# Fitting a nanobody to the helix and strand of a kiwifruit protein

The surface this nanobody covers is made of a helix, a neighboring strand and the loop that joins them. It belongs to a DRBM domain-containing protein from Actinidia, the kiwifruit genus. Every structure here is a computed model, and every binding outcome is predicted from those models rather than measured.

The target sequence: MASSKSRLYEICAAKHWHPPSFECCEDGPSHKKLYAFKVTIEVQLEGSTTILECHGAPKSKKKMAEQHATEGALWSVSAGSNYVG

The starting nanobody: EVQLVESGGGLVQPGGSLRLSCAASRFTLGNFYMYWVRQAPGKGLEWVSEISKGNGKIKYPDSVKGRFTISRDNAKNTLYLQMNSLRPEDTAVYYCAAYDGDDDDDDYENAKEYRGQGTLVTVSS

Computed backbone of the complex, before any changes:
């Protein structure tokens, strides 16, 4: 199975959307630093464009924070989503 | 097969309160990071509360801190979200979610998040 990030890129490509955007934010002191990702998807539906900003929970490992936000983004654009349902 | 079923959503006026419940089956709630997440109309999914597995550390984003309280009852295998001082911007479908990964696990790509069907909360006059 492709990674969650790869799956998100594939969905965006198949739907002819721009590639997803990933932004990382850091919070807290250096010895307790947390990472949180915002994943942004430009969704094109029936002549309109909607920007979905998906916010994942903060995690102590950067890759875990990215994974969490990416899973939320996949949910937002896939079978479990009520987006244009 | 993991199952999460949310309930308790409804229509409330601004300033009101609601308590959401999430009944979990076929897994033990305390072994997972548990979340409430929400998706407002036309918006992406955002986390609104986390309770960690094991020690039960709790996190909230600034947008809900002080107004929302996550809790769990391990004996009933049920997660709760108490929502107070509700605002129109809190209108969303709320989902209970379980994350089976570890913060310290190097195998992050195999971790999965499980979500229920959602419960609609509408905050309007």
């Amino acid at each position: 199975m492709a990674s969650s990030k790869s799956r998100l890129y594939e969905i965006c490509a198949a739907k002819h959307w721009h590639p997803p955007s990933f932004e990382c934010c850091e919070d807290g002191p250096s010895h307790k630093k947390l990472y949180a990702f915002k994943v942004t998807i430009e969704v094109q539906l029936e002549g309109s464009t909607t920007i979905l900003e998906c916010h994942g929970a903060p995690k102590s490992k950067k890759k875990m924070a990215e994974q969490h936000a990416t899973e939320g983004a996949l949910w937002s654009v896939s079978a479990g989503s009520n987006y244009v349902g | 097969e993991v199952q999460l079923v949310e309930s308790g959503g409804g229509l409330v006026q601004p300033g009101g309160s609601l308590r959401l419940s999430c009944a979990a089956s076929r897994f033990t709630l305390g072994n997972f990071y548990m979340y409430w997440v929400r998706q407002a109309p036309g918006k992406g999914l955002e986390w609104v509360s986390e309770i960690s597995k094991g020690n039960g550390k709790i996190k909230y984003p600034d947008s809900v801190k002080g107004r929302f309280t996550i809790s769990r009852d391990n004996a009933k295998n049920t997660l709760y979200l108490q929502m107070n001082s509700l605002r129109p911007e809190d209108t969303a479908v709320y989902y209970c979610a379980a994350y089976d990964g570890d913060d310290d696990d190097d195998d992050y790509e195999n971790a999965k998040e499980y979500r229920g069907q959602g419960t609609l909360v509408t905050v309007s006059s």

Residues are numbered sequentially along each chain, without an antibody numbering scheme. In the starting model, the binder's framework residues Leu45 and Trp47 pair backbone to backbone with target His55, while binder Leu45, Tyr95 and Arg115 gather around target Trp75. The binder's three variable loops, CDR1 to CDR3, reach the target's loop and the start of its helix. Each mutant is made from, and compared with, the best design so far: the baseline.

## Around the target's lysine-bearing loop

The substitution G101L replaces a CDR3 glycine that has no stable contact with the target. If it were made, would predicted binding suffer? Yes, severely. The mutant cannot be placed on the target with confidence, so there are no contacts to explain the loss. A greasy side chain may simply be a poor match for this spot.

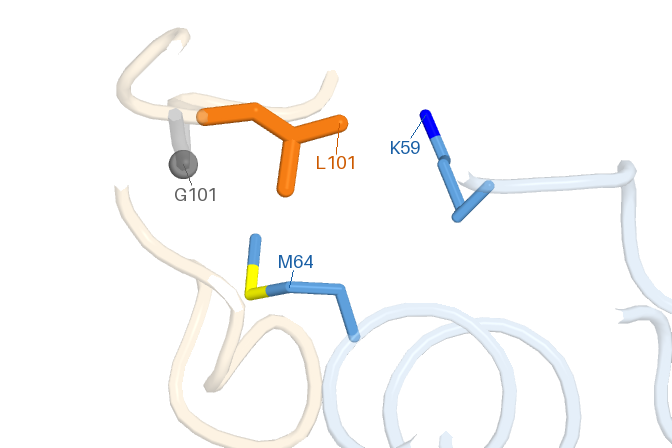
G101L overlaid on the baseline pose near target Lys59 and Met64, with the old residue in gray, the new one in orange and target residues in blue. Here and below, any dashes link polar atoms that lie close in one sampled model; the text follows the consensus of the predictions, so the two can differ.

In CDR1, Tyr35 rests against target Ala57 and His68 and hydrogen-bonds to target Lys59. Does Y35W improve recognition of the target? No, predicted recognition worsens. Tryptophan keeps only the His68 contact, and the binder's Tyr99, Tyr108 and Arg115 also give up contacts. The larger ring probably cannot reproduce tyrosine's combination of fit and hydrogen bonding.

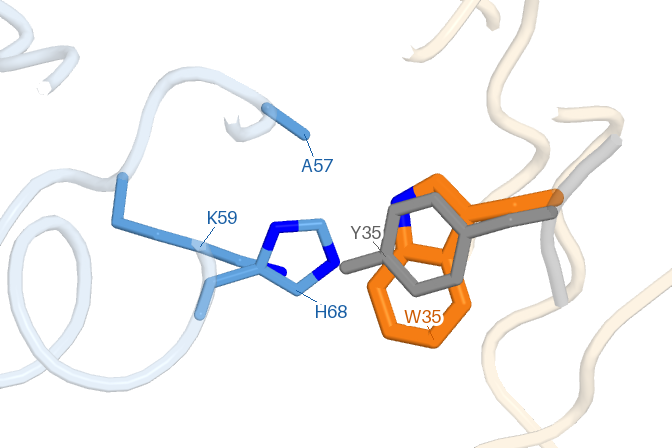
Y35W beside target Ala57, Lys59 and His68.

Asp104 in CDR3 only grazes target Lys61. Is the charge reversal D104R tolerated without loss of affinity? Yes, predicted affinity is about the same, and the baseline stays. Arginine grazes the lysine too, which suggests that the contact is too marginal for charge to matter much.

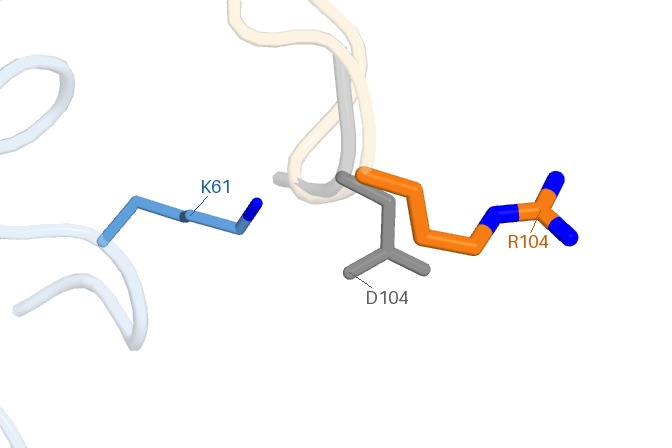
D104R near target Lys61.

Glu50 in CDR2 forms a salt bridge with target Lys59. Would binding suffer with E50Y? Yes, it is predicted to weaken. The tyrosine merely brushes target Pro58 and Lys59. Binder Tyr35 gains a hydrogen bond to target His68, but the binder's own Lys59 and Arg115 lose theirs to the target backbone. Giving up the charge pair is the likeliest cost.

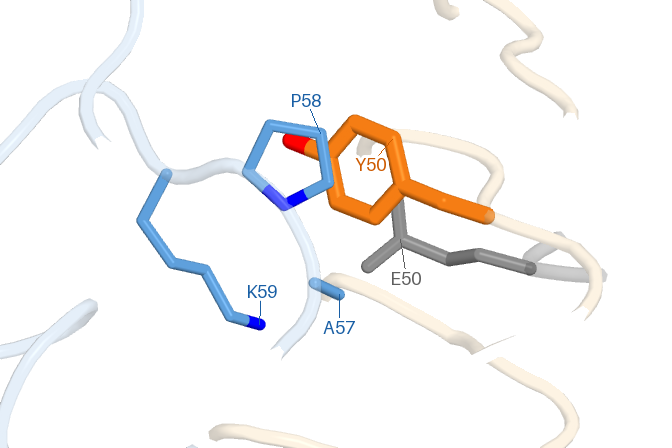
E50Y with target Ala57, Pro58 and Lys59.

## Along the face of the helix

Ala111 in CDR3 makes no lasting contact with the target. Does A111Y confer better recognition? No, modeled recognition is essentially unaffected, so alanine stays. The tyrosine does lie against target Met64, Gln67 and Glu71, and binder Asp103 gains a salt bridge to target Lys59, while binder Arg115 loses its hydrogen bond to the target backbone. Extra contact evidently need not make a better design.

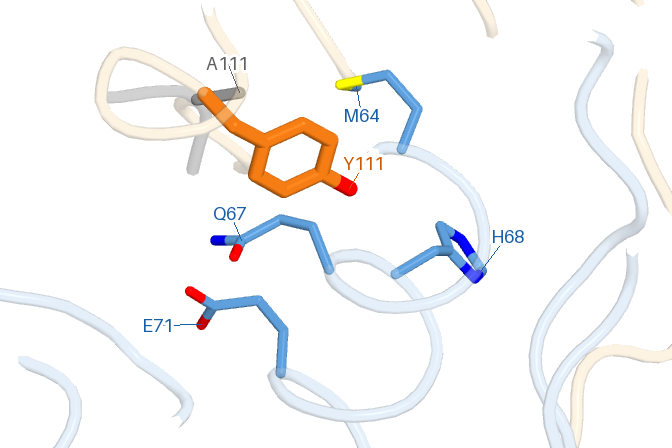
A111Y with target Met64, Gln67, His68 and Glu71.

Y35H puts a smaller ring in place of the binder tyrosine that spans target Ala57, Lys59 and His68. Is it tolerated? No, predicted affinity falls sharply. No reliable binding pose emerges. Histidine is aromatic and can hydrogen-bond, but it may be too short to reach the same partners.

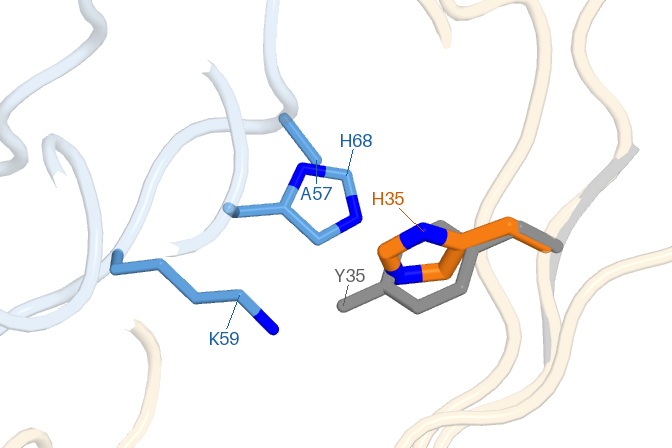
Y35H overlaid on the baseline pose, with target Ala57, Lys59 and His68.

Y35S keeps a hydroxyl at that binder position but removes the ring that meets target Ala57 and His68. Would binding suffer? Yes, the predicted loss is large. Again the model finds no convincing placement. Serine holds its hydroxyl close to the backbone, so it probably supplies neither the reach nor the packing surface of tyrosine.

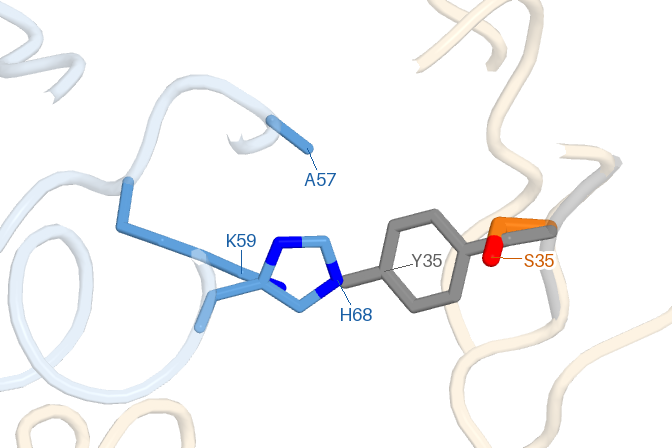
Y35S superimposed on the baseline pose, beside target Ala57, Lys59 and His68.

Lys112, late in CDR3, has no consistent partner on the target. Does K112L improve recognition? Yes, predicted recognition improves, and this mutant becomes the baseline. The leucine settles against target Trp75, as do the binder's Val37 and Ala97. Binder Tyr108 gains a backbone hydrogen bond to target Gln67, although binder Tyr99 and Arg115 shed contacts. Leucine likely helps complete a nonpolar enclosure for the tryptophan ring, a job that suits a charged side chain poorly.

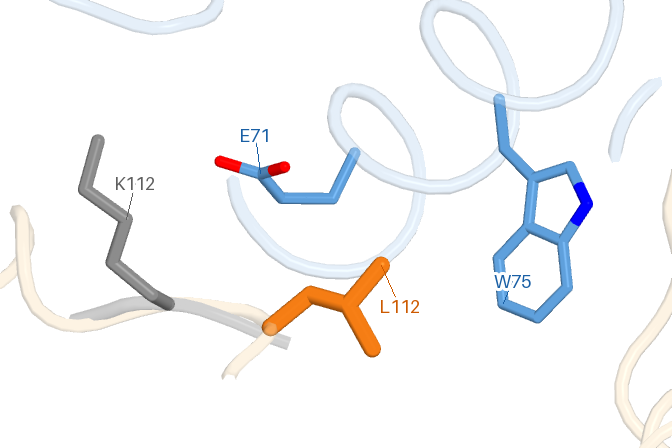
K112L beside target Glu71 and Trp75.

The binder's Tyr108 in CDR3 now leans on target Lys63 and Met64, with its backbone bonded to target Gln67. Is Y108F, which removes only the hydroxyl, tolerated? No, computed affinity drops steeply. Phenylalanine touches Met64 and Gln67, but the Lys63 contact and the backbone hydrogen bond are gone. The hydroxyl may help position this stretch of CDR3, though the contacts hardly explain so large an effect.

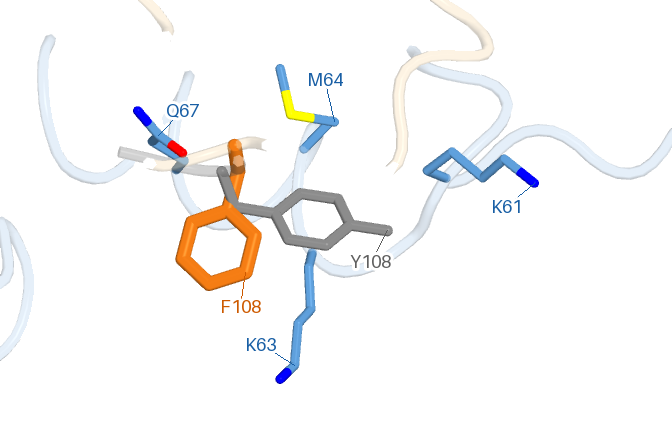
Y108F among target Lys61, Lys63, Met64 and Gln67.

## Where CDR3 meets the loop and helix

G101E places an acid at the CDR3 glycine, which still has no steady hold on the target. Would binding suffer? No, it is predicted to improve, and G101E joins K112L in the baseline. The glutamate forms a salt bridge with target Lys59 and rests on target Met64, while the backbone of binder Asp103 hydrogen-bonds to target Lys61. Since leucine fared badly here in the starting design, the gain probably comes from complementary charge more than from filling space.

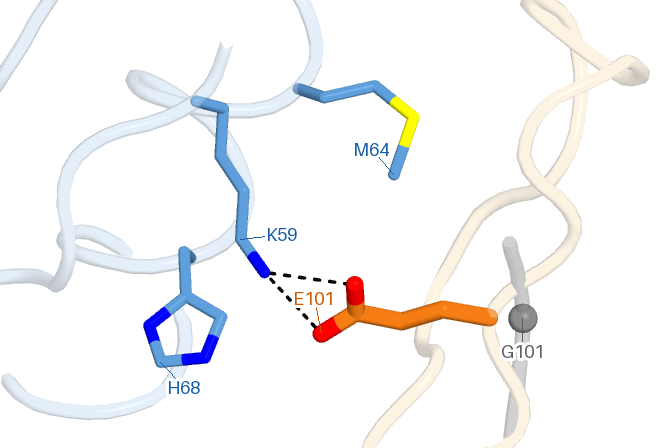
G101E with target Lys59, Met64 and His68.

Asn110 in CDR3 makes only glancing contact with target Ala2, Ser4, Gln67 and Glu71. Does N110D sharpen recognition? No, the prediction hardly moves, and asparagine is retained. Aspartate hydrogen-bonds to target Ser4 but also sits near the negative charge of Glu71, so attraction and repulsion may cancel.

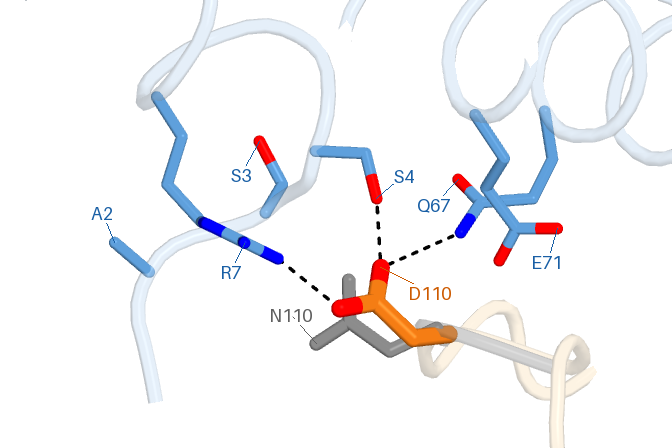
N110D with nearby target residues, including Ser4, Arg7, Gln67 and Glu71.

Its binder neighbor Glu109 skims target Ser3, Ser4 and Gln67. Can E109Q be made without loss of affinity? Yes, expected affinity is about level, which leaves the baseline as it is. Glutamine finds no regular partner, while binder Asn110 comes to rest on target Met64. The charge at position 109 seems to contribute little.

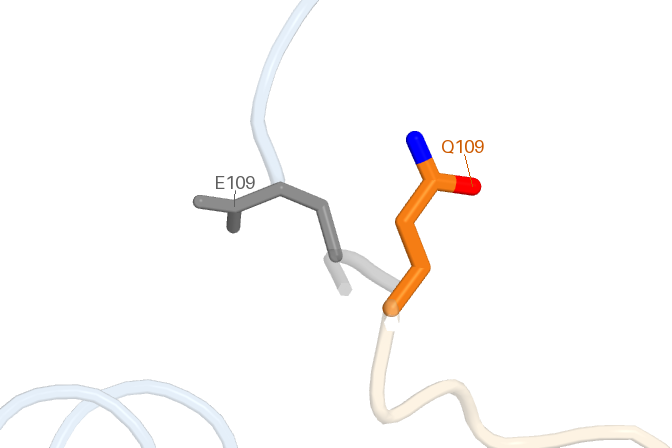
E109Q with the baseline binder laid onto the mutant's pose, and no target residue close enough to draw.

E101V replaces the binder glutamate that pairs with target Lys59 and touches target Met64. Would binding suffer? Yes, heavily, according to the prediction. Valine keeps the Met64 contact but cannot form the salt bridge. Farther away, binder Val37 and Ala97 leave target Trp75, binder Tyr99 leaves target His68, and binder Glu113 approaches the like-charged target Glu71. Nonpolar contact alone appears insufficient at position 101.

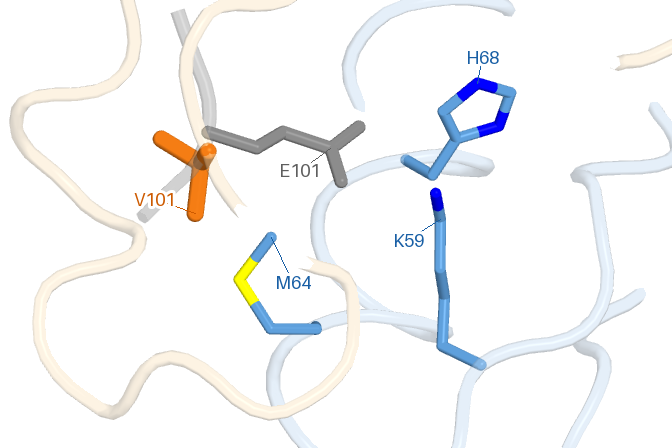
E101V beside target Lys59, Met64 and His68.

Asp106 in CDR3 makes a salt bridge with target Lys61. Does lengthening it with D106E improve recognition? No, predicted recognition is much the same, and aspartate stays. The glutamate lies against Lys61 without the salt bridge, and binder Glu101 loses touch with target Met64. The exact geometry of this charge pair seems negotiable.

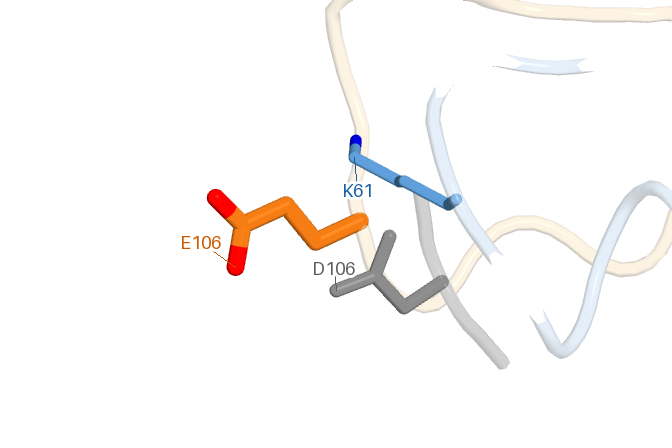
D106E next to target Lys61.

E101K reverses the charge of the binder residue that engages target Lys59 and Met64. Is that tolerated? No, a great deal of predicted affinity is lost. The new lysine scarcely reaches Met64, the salt bridge disappears, and binder Asp103 loses its backbone bond to target Lys61. A positive side chain is probably unwelcome beside the target's lysines, consistent with glutamate being the only substitution to help here.

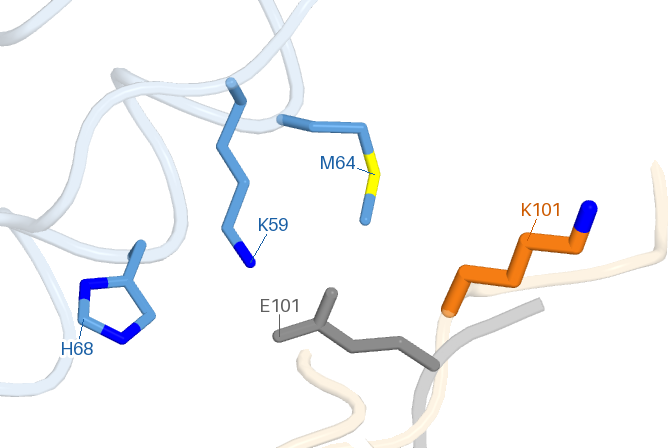
E101K with target Lys59, Met64 and His68.

## Around the target's His68, Glu71 and Trp75

In the current baseline, Tyr99 of CDR3 lies against target His68 and Glu71. Would binding suffer with Y99F? Yes, modeled binding is far weaker. The ring now contacts target Met64, Gln67 and His68, and binder Glu113 presses close to the like-charged target Glu71. Binder Asp103 and Asp106 lose their bonds to target Lys61, and binder Leu112 leaves target Trp75. A wholly nonpolar ring may seek a different seat and pull the rest of CDR3 with it.

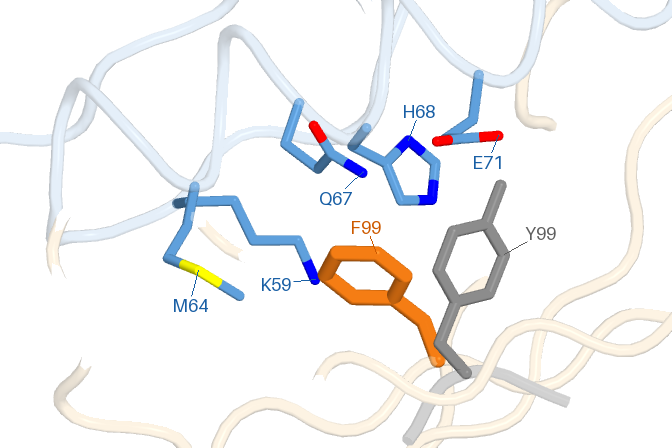
Y99F among target Lys59, Met64, Gln67, His68 and Glu71.

L112R returns a positive charge to the binder position that covers target Trp75. Does it confer better recognition? No, predicted recognition declines. Arginine makes no stable contact, even with target Glu71 nearby. The original lysine behaved likewise, supporting the idea that this position is most useful as a nonpolar partner for the tryptophan.

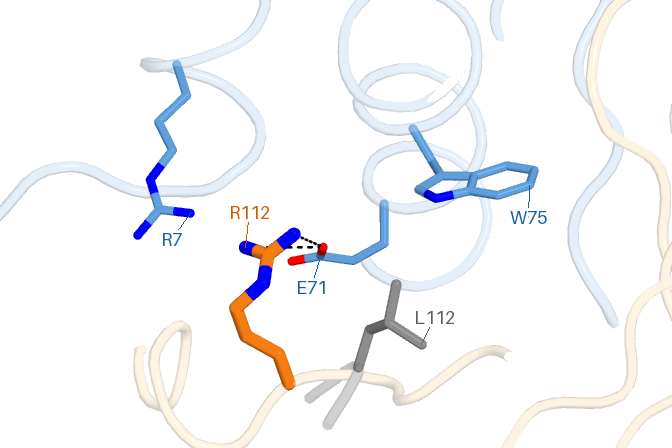
L112R with target Arg7, Glu71 and Trp75.

Y35R offers a long, charged side chain where the binder's tyrosine meets target Ala57, Lys59 and His68. Is it tolerated without loss of affinity? No, predicted affinity is far lower. The complex has no dependable pose to inspect. Arginine lacks the aromatic ring and may also be repelled by target Lys59.

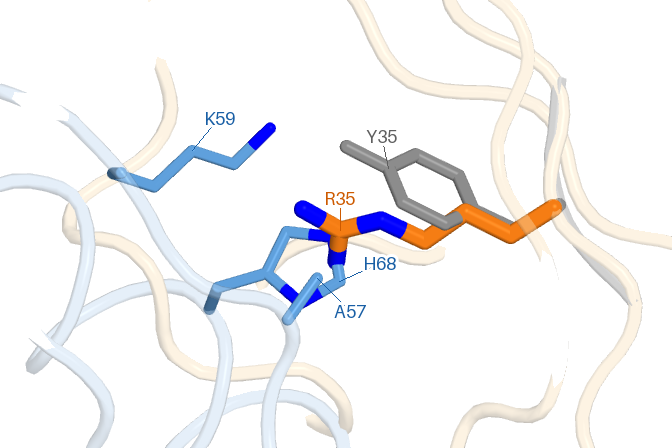
Y35R laid onto the baseline pose, near target Ala57, Lys59 and His68.

Y99N trades the binder ring that rests on target His68 and Glu71 for a small amide. Would binding suffer? No, it is actually predicted to improve, and the substitution is kept. Asparagine only brushes target Met64 and His68. Around it, binder Tyr35 and Glu101 now pack against target Lys59 and binder Ala111 meets target Gln67, though binder Ala97 leaves target Trp75. A small polar residue may let its neighbors settle in, while avoiding the rearrangement seen with phenylalanine.

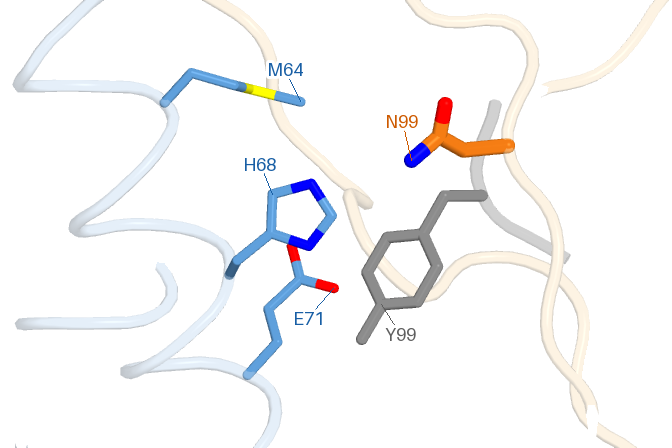
Y99N beside target Met64, His68 and Glu71.

## The interface as a whole

The best design overall is Y99N+G101E+K112L. It is predicted to bind far better than the starting nanobody, and its interface is modeled with confidence.

Its sequence: EVQLVESGGGLVQPGGSLRLSCAASRFTLGNFYMYWVRQAPGKGLEWVSEISKGNGKIKYPDSVKGRFTISRDNAKNTLYLQMNSLRPEDTAVYYCAANDEDDDDDDYENALEYRGQGTLVTVSS

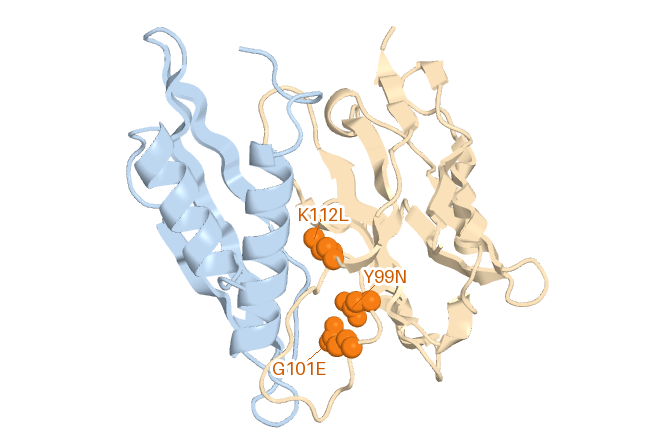
The final complex, with the target in pale blue, the binder in pale orange and the side chains of Y99N+G101E+K112L as orange spheres.

At the target's loop, the predictions favor acidic partners. Binder Glu50 and Glu101 both form salt bridges with target Lys59, and every replacement tried for either does worse. Binder Asp106 pairs with target Lys61, where glutamate serves about equally well. Between loop and helix, the preference at binder position 35 is for tyrosine, which in the final model packs against and hydrogen-bonds to target Lys59 and His68.

At target Trp75, the predictions favor nonpolar cover, with binder Leu112 joining Val37, Leu45, Tyr95 and Arg115. Binder Leu45 and Trp47 also hold the target's strand through backbone bonds to His55, although no mutant tests these framework residues. Along the helix, the favored choices are a small polar residue, asparagine, at binder position 99 and tyrosine at 108.

The changes to avoid in the binder, on these predictions, are replacing Tyr35, removing the acid at 50, putting a nonpolar or positive side chain at 101, putting a positive one at 112, and using phenylalanine at 99 or 108. The substitutions tried at 104, 109, 110 and 111 make little predicted difference, even when they add contacts.